# Designing a minibinder for FliS, replacement by replacement

A methionine at the start of a helix is the landmark of this site on FliS, a flagellar secretion chaperone from Burkholderiales. Alanines and a valine lie beside it, and the site continues across a leucine-rich patch to a group of charged side chains. The binder has 74 residues and meets this surface with two helices.

Target sequence: MTDKPLRHPPVTRSSKMYTSPTQRSVNAYTRQAMATRVAAATPHELIGMLFEGLQQSLLSAKGAIERGDIPAKGAAIGKAVRILDEGLRAALDPQGGELTENLRGLYDYCLRRLTEANLRNDAAIIDEVRGLLEPIADAWNQIRPQ

Starting binder: SNEDLEEEIEAYKEALEELIEKRKELEEELEEKKEEGDKKKAKFLRELIVIYSLLIDIVEDKYEELVEELEENQ

In silico complex, binder last:
């Protein structure tokens, strides 16, 4: 049994393989598939779910900025900051190598940019952060442990 | 369709319940490791509990979004 924090692997670029079942077939299994996913979640899958939640929070923040909804913007950016700082950044191995320290620096930068986006109501900063984090999330999902 | 949406809502509700139960199990294990003086394991459990708490919030937000969508289809 390991007692180490969850770890982030190196970044690589790749596309996902994805076959969409018919809409009826997918929805017929949604109730069982989601509960099973949570019940069987590995440390790798937990981090993947955090990336998914972070992406949704950033999209919500962008939408709120674009429609001028300040309370919704604050809530969405706050959630994104929590996921990034408390989930992803905190999960980096303190004794990780140069690549781990590069990820830490990137996450620190993104946190500062999100604070700026909140202060300035600047959706372009949200897009910048999404562009920086998307390759990381994609690489994470591609290197699924066997 | 509203039938498909209702099925998805139920799936998220079940996932939320499972996440909450897993967090409760981790919280109980954390208290055991603290009493044993196992600081390294306790630190790991605290970090994992934070991750589950974030996931609970994420899943709950999605659940509420789906419920609102169903209500708008009325």
């Amino acid at each position: 049994m390991t007692d180490k924090p969850l770890r982030h692997p190196p970044v690589t670029r790749s596309s996902k393989m994805y076959t969409s079942p018919t809409q009826r077939s997918v929805n017929a299994y949604t109730r069982q598939a989601m509960a099973t996913r949570v019940a069987a979640a590995t440390p790798h899958e937990l981090i993947g779910m955090l990336f998914e939640g972070l992406q949704q929070s950033l999209l919500s923040a962008k939408g709120a900025i674009e429609r001028g909804d300040i309370p919704a913007k604050g809530a969405a950016i706050g959630k994104a900051v929590r996921i990034l700082d408390e989930g992803l950044r905190a999960a980096l191995d303190p004794q990780g190598g140069e690549l781990t320290e590069n990820l830490r620096g990137l996450y620190d930068y993104c946190l500062r940019r999100l604070t700026e986006a909140n202060l300035r109501n600047d959706a372009a900063i949200i897009d910048e952060v999404r562009g920086l984090l998307e390759p990381i999330a994609d690489a994470w999902n591609q290197i699924r442990p066997q | 369709s509203n039938e498909d949406l209702e099925e998805e809502i139920e799936a998220y509700k079940e996932a939320l319940e499972e996440l909450i139960e897993k967090r409760k199990e981790l919280e109980e294990e954390l208290e055991e490791k603290k009493e044993e003086g196992d600081k390294k394991k306790a630190k790991f459990l605290r970090e994992l509990i934070v991750i589950y708490s974030l996931l609970i919030d994420i899943v709950e937000d999605k659940y509420e979004e789906l419920v609102e969508e169903l209500e708008e289809n009325q």

All structures and effects below come from a structural model, so treat them as plausible predictions that no experiment has checked.

At the start, binder helix 1 runs past that methionine, target M34, and on to target V38 and A39. Helix 2 covers target L46, M49 and L50 and forms salt bridges with target K79 and R82. Each step makes a replacement in the working design, meaning the best binder so far, and is judged against it. A replacement carries forward only where stated.

## Step 1: K34I

Binder K34, in helix 1, has no lasting contact with the target. Replacing it with isoleucine is predicted to leave binding about the same. The binder shifts, but the isoleucine finds no steady partner either, which probably explains why losing the charge matters so little.

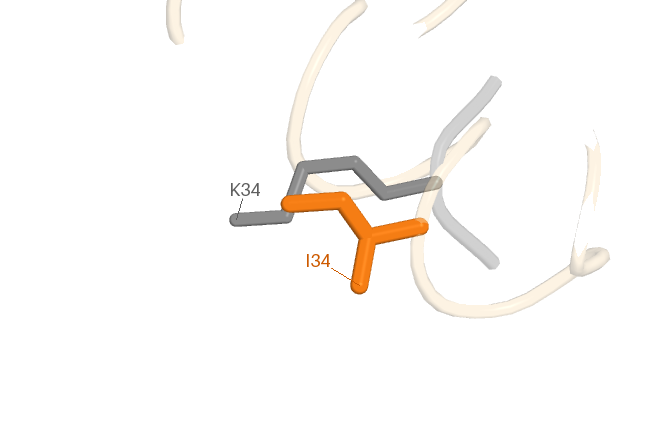
K34I, with the old side chain gray and the new one orange; target residues, blue in these close-ups, are too distant to appear here. In every panel, a dashed line is a polar contact in that particular model; some don't hold up in repeat predictions, and the text doesn't count them.

## Step 2: L55A

In helix 2, binder L55 rests against target L46, M49 and L50. Trimming it to alanine is predicted to impair binding. The alanine only grazes those residues, and the binder moves: its K22 gains a hydrogen bond to the target V38 backbone, but its I51 leaves target L50 and its I58 leaves target K79. A methyl group is probably too short to cover this hydrophobic patch.

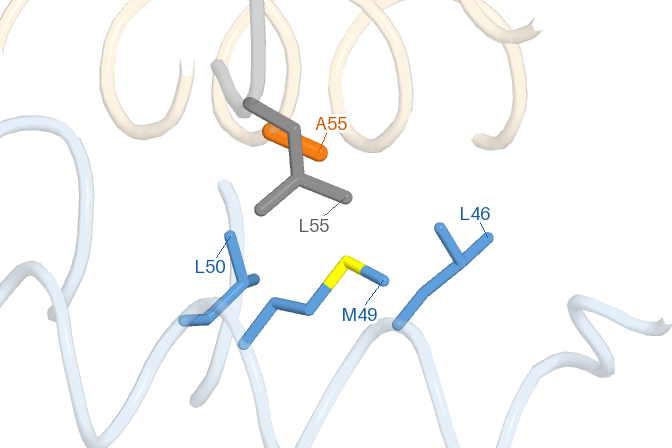
L55A beside target L46, M49 and L50.

## Step 3: E18I

Binder E18, a helix 1 glutamate lying over target V38 and A39, becomes isoleucine. This is predicted to improve binding greatly, and E18I enters the working design. The isoleucine keeps the same partners, while binder E14 gains contact with target A35. The likely gain is a better chemical match: valine and alanine side chains cannot compensate a carboxylate for the water it loses, whereas isoleucine offers them a nonpolar surface.

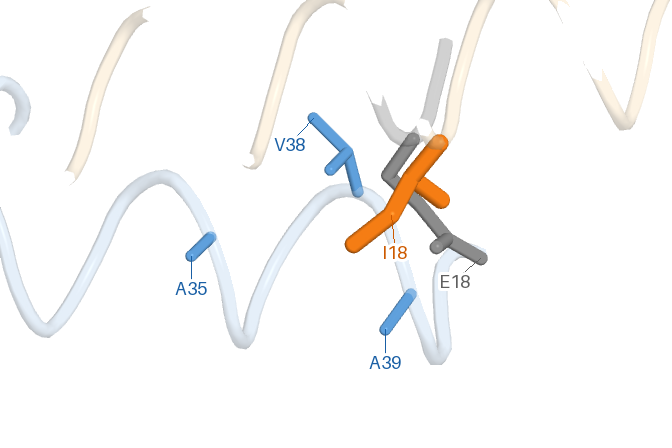
E18I with target A35, V38 and A39.

## Step 4: L54I

From helix 2, binder L54 touches target L50, R82, I83 and E86. Its isomer, isoleucine, is predicted to destabilize the complex. The partners stay the same, although binder I18 gains target A35 and binder I58 loses target K79. Branching nearer the backbone may fit less comfortably in this version of the interface, but the contacts give no clear explanation.

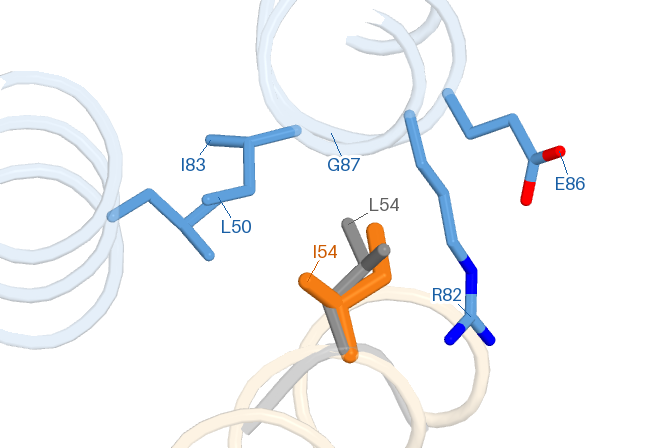
L54I among target L50, R82, I83, E86 and G87.

## Step 5: I51N

Binder I51, in helix 2, lies against target L46 and L50. Asparagine here is predicted to be advantageous, so I51N joins E18I in the working design.

The asparagine retains only target L50, and binder L48 now reaches target L46. Meanwhile, binder L55 loses target L46 and L50, and binder I58 loses target K79. These changes do not readily account for the gain.

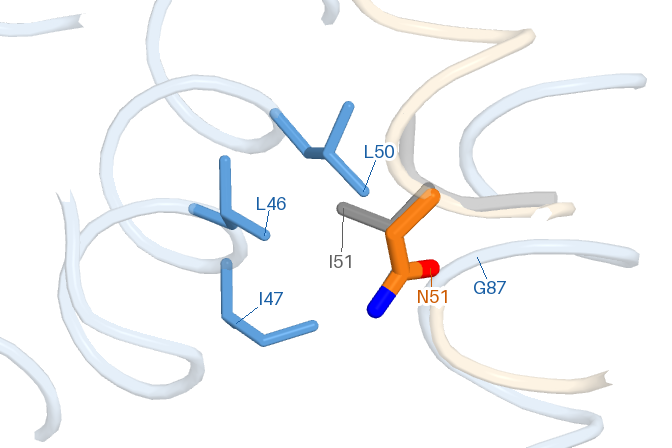
I51N near target L46, I47, L50 and G87.

## Step 6: A15W

Tryptophan replaces binder A15, whose methyl group meets target M34 and V38 from helix 1. The change is predicted to be severely damaging. The ring contacts target M34 and A35 in a shifted complex. Binder E8 reaches target V26 and binder N51 reaches target L46, but binder Y12 and E14 lose target M34 and A35, respectively. The bulky ring probably wedges apart surfaces that alanine lets sit close together.

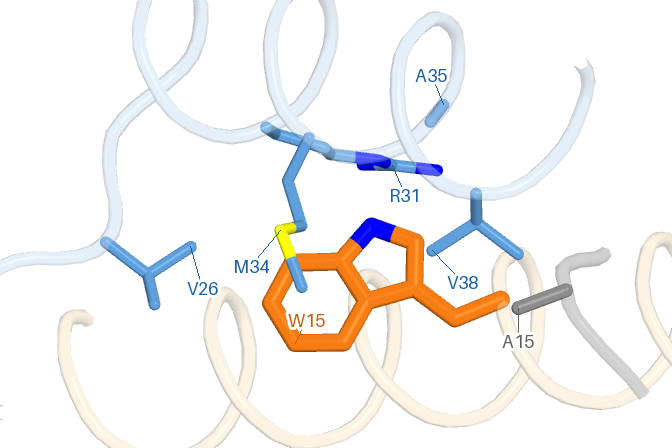
A15W with target V26, R31, M34, A35 and V38.

## Step 7: K43R

Binder K43, in helix 2, has no consistent partner on the target. Arginine is predicted to be tolerated, with no clear benefit, and lysine stays. The binder repositions and the arginine meets target P94, a contact that seems too peripheral to matter.

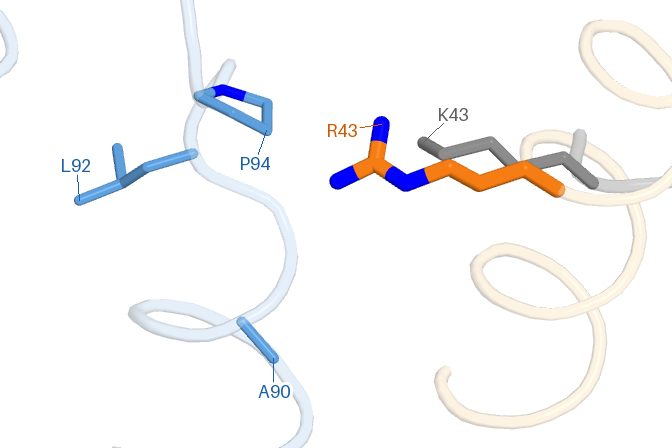
K43R near target A90, L92 and P94.

## Step 8: A15R

Binder A15, still against target M34 and V38, now becomes arginine. This is predicted to destabilize the complex severely. The model cannot place the binder reliably, so no new contacts can be described. As with tryptophan, lack of room is a likely cause, with the added cost of bringing a charge against nonpolar residues.

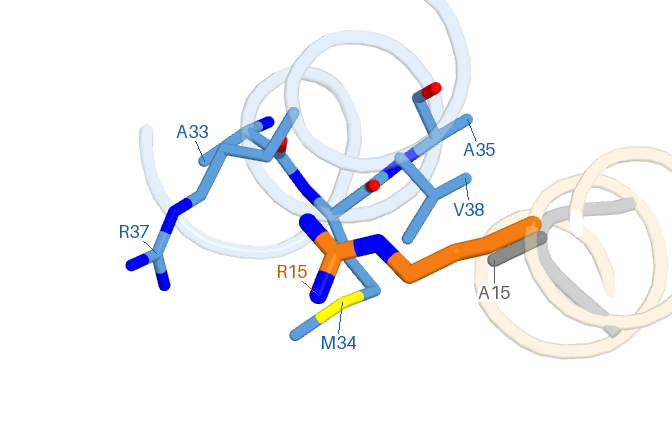
A15R laid onto the earlier design's pose, with target A33, M34, A35, R37 and V38.

## Step 9: I18F

Phenylalanine takes the place of binder I18, which covers target V38 and A39. The replacement is predicted to impair binding sharply. The ring reaches the same residues, but the binder moves. Its A11 loses target R31, its E14 loses target A35, and its K22 loses the hydrogen bond to the target A39 backbone. Hydrophobicity alone seems insufficient, since a large ring may displace the neighboring helical turns.

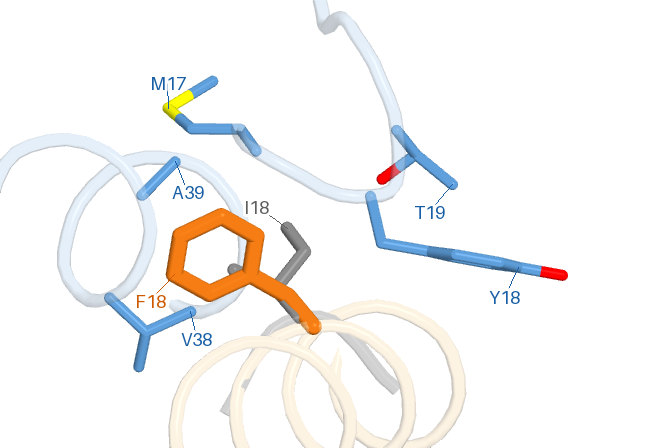
I18F, with the old binder laid onto the new pose, near target M17, Y18, T19, V38 and A39.

## Step 10: D61M

Binder D61, in helix 2, touches target K79 and forms a salt bridge with it. Methionine at this position is predicted to be highly damaging. It still lies against the lysine in a shifted arrangement, but a neutral side chain cannot keep the salt bridge. The charge pairing is probably what makes this contact valuable.

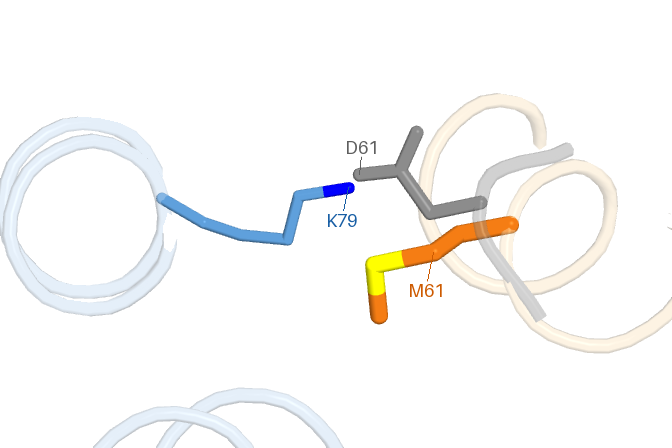
D61M next to target K79.

## Step 11: E14M

On helix 1, binder E14 leans against target A35. Exchanging it for methionine is predicted to destabilize the complex greatly. The methionine keeps that partner while the binder shifts, so the local contacts leave the loss unexplained. Unlike at binder position 18, making a glutamate nonpolar does not pay off in this case.

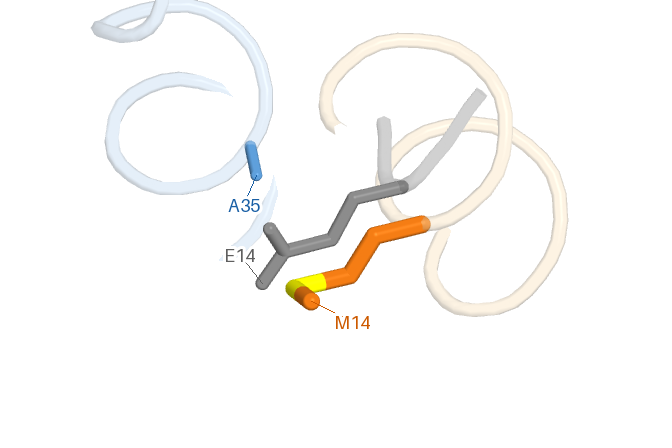
E14M beside target A35.

## Step 12: E8A

Binder E8, early in helix 1, touches target T30. Shortening it to alanine is predicted to impair binding severely. The binder settles differently, with the alanine against target R31. Glutamate might offer a longer-range attraction to that arginine, but no salt bridge is modelled between them and the cause remains uncertain.

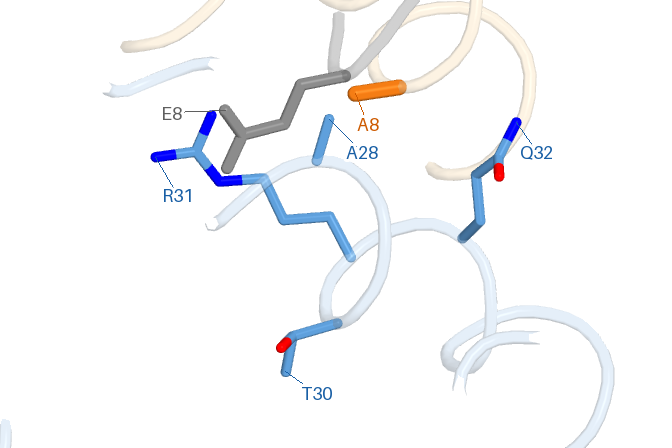
E8A with target A28, T30, R31 and Q32.

## Step 13: I18N

Binder I18, over target V38 and A39, is changed to asparagine. This is predicted to be very damaging. The asparagine only brushes target A39, the binder shifts, and its A11 loses target R31. Taken with glutamate and phenylalanine, this suggests that the position needs a side chain both nonpolar and moderate in size.

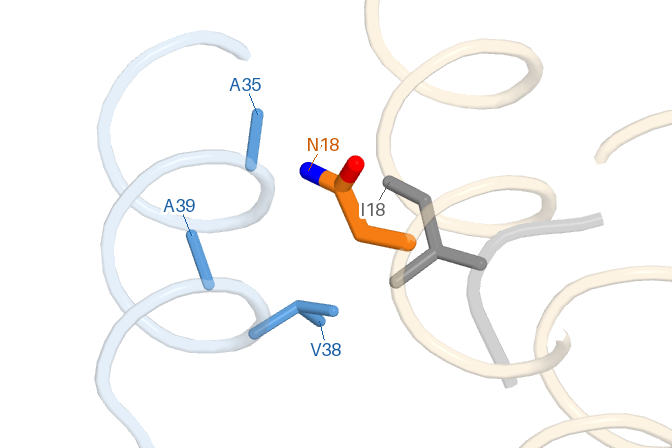
I18N facing target A35, V38 and A39.

## Step 14: A11D

Aspartate replaces binder A11, which touches target R31 from helix 1. The replacement is predicted to stabilize the complex, and the working design now carries A11D, E18I and I51N.

In the adjusted complex, the aspartate sits against target A33 and M34 and hydrogen bonds to the backbone of target M34 and A35. Binder A15 also trades target V38 for A35. Backbone NH groups in the first turn of a helix lack their usual partners, so the carboxylate probably helps by capping this target helix.

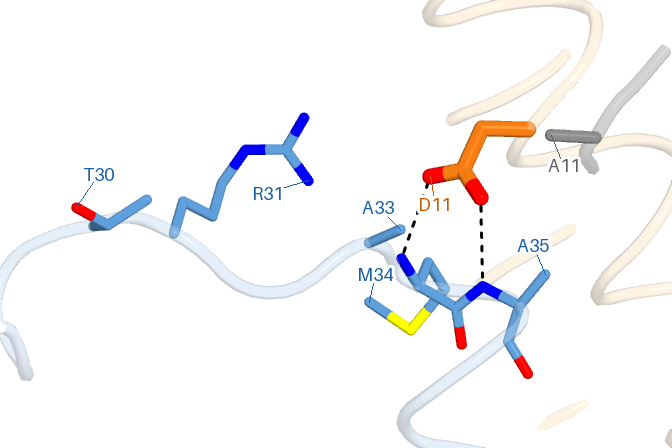
A11D with target T30, R31, A33, M34 and A35.

## Step 15: K43R

Binder K43 still has no lasting target contact in the updated working design, and it again becomes arginine. The effect on binding is predicted to be negligible, so lysine remains. The binder shifts and the arginine just skims target P94, consistent with a position outside the main interface.

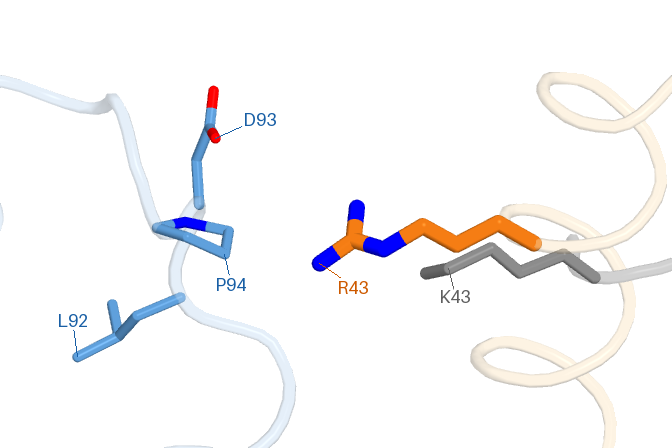
K43R near target L92, D93 and P94.

## Step 16: L55D

Binder L55, which by now contacts only target M49, is replaced with aspartate. This is predicted to destabilize the complex strongly. The binder moves, and the aspartate holds no steady contact with the target. Together with the alanine result, this suggests that nonpolar bulk matters here even when the leucine's contacts look sparse.

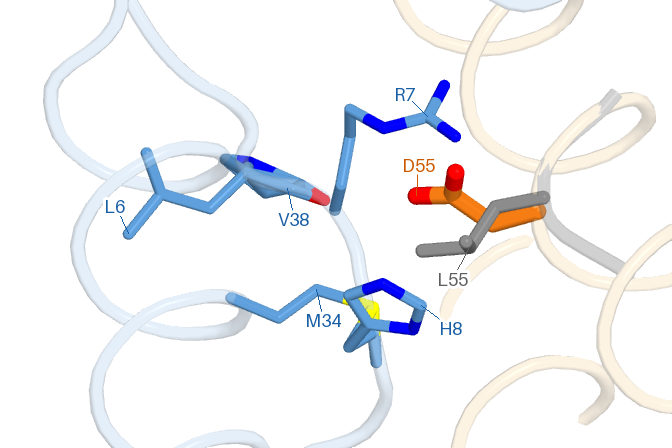
L55D, with the old binder laid onto the new pose, near target L6, R7, H8, M34 and V38.

## Step 17: L54I

Binder L54 still touches target L50, R82, I83 and E86 when isoleucine is tried again. This time it is predicted to be tolerated, though without a gain, and leucine stays. The binder shifts, and the isoleucine keeps all those partners except target R82. The contrast with step 4 suggests that its cost depends on the surrounding design, which has since acquired I51N and A11D.

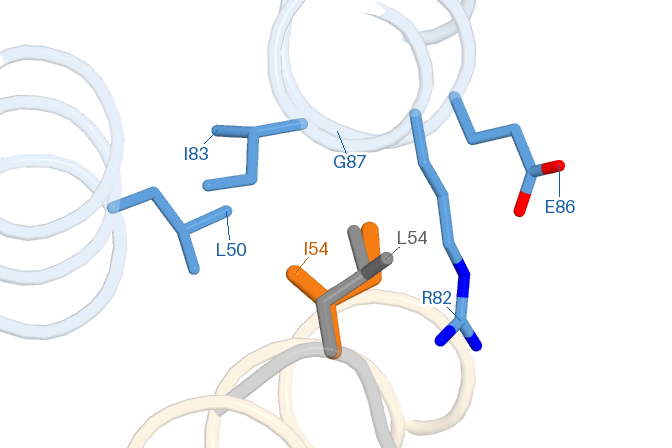
L54I with target L50, R82, I83, E86 and G87.

## Step 18: I58Y

In helix 2, binder I58 lies against target G53 and I83. Tyrosine is predicted to make little difference to binding and is not retained. With the binder repositioned, it keeps target G53 and exchanges target I83 for Q56. Glycine's lack of a side chain may leave room for the ring.

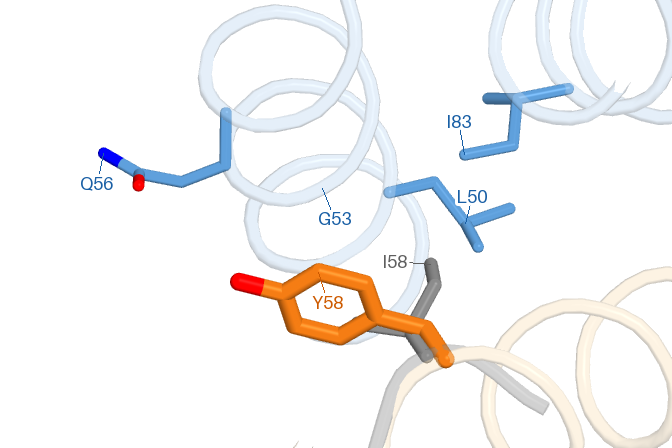
I58Y near target L50, G53, Q56 and I83.

## Step 19: A15K

Lysine replaces binder A15, now nestled against target M34 and A35. The change is predicted to impair binding greatly. No dependable placement of the binder emerges, so its contacts are unknown. Tryptophan, arginine and lysine are all much larger than alanine, making crowding the simplest shared explanation.

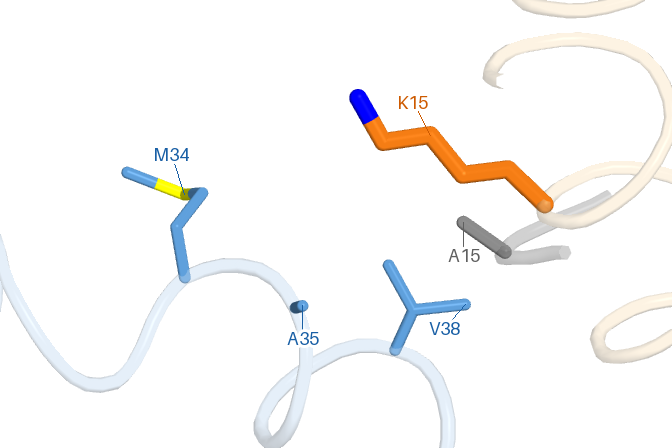
A15K laid onto the earlier design's pose, with target M34, A35 and V38.

## The design with A11D, E18I and I51N

The best design overall is the one from step 14. Together, its three replacements are predicted to improve binding greatly over the start, and its interface is modelled with confidence.

Final binder: SNEDLEEEIEDYKEALEILIEKRKELEEELEEKKEEGDKKKAKFLRELIVNYSLLIDIVEDKYEELVEELEENQ

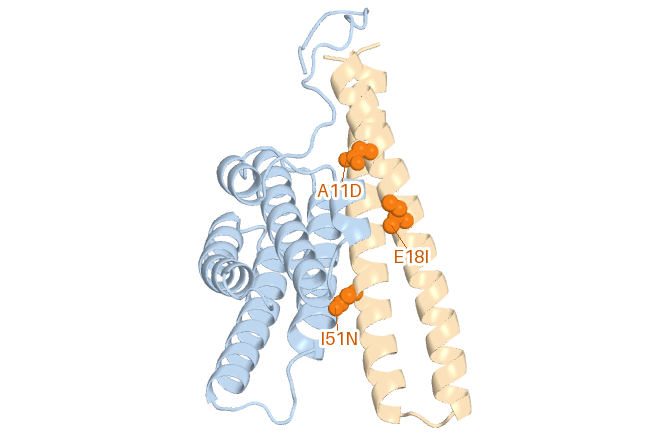
The whole final complex, with the target pale blue, the binder pale orange, and the side chains changed by A11D, E18I and I51N as orange spheres.

## What FliS wants from a binder

On binder helix 1, the predictions favor aspartate at position 11 to hydrogen bond with the backbone of target M34 and A35, a small alanine at 15, and a medium-sized nonpolar residue, isoleucine, at 18 over target V38 and A39. They also favor keeping binder E8 and E14, for less obvious reasons.

On helix 2, they favor leucine at 55 against target M49 and aspartate at 61 to pair with target K79. Leucine is the safer choice at 54, and asparagine is preferred to isoleucine at 51. Binder K22 and D57, which bond with the target A39 backbone and target R82 respectively, remain untested. Binder positions 43 and 58 allow some variation.

The predictions argue against bulky residues at binder position 15, polar residues or a large ring at 18, a small or acidic residue at 55, and loss of the negative charge at 61.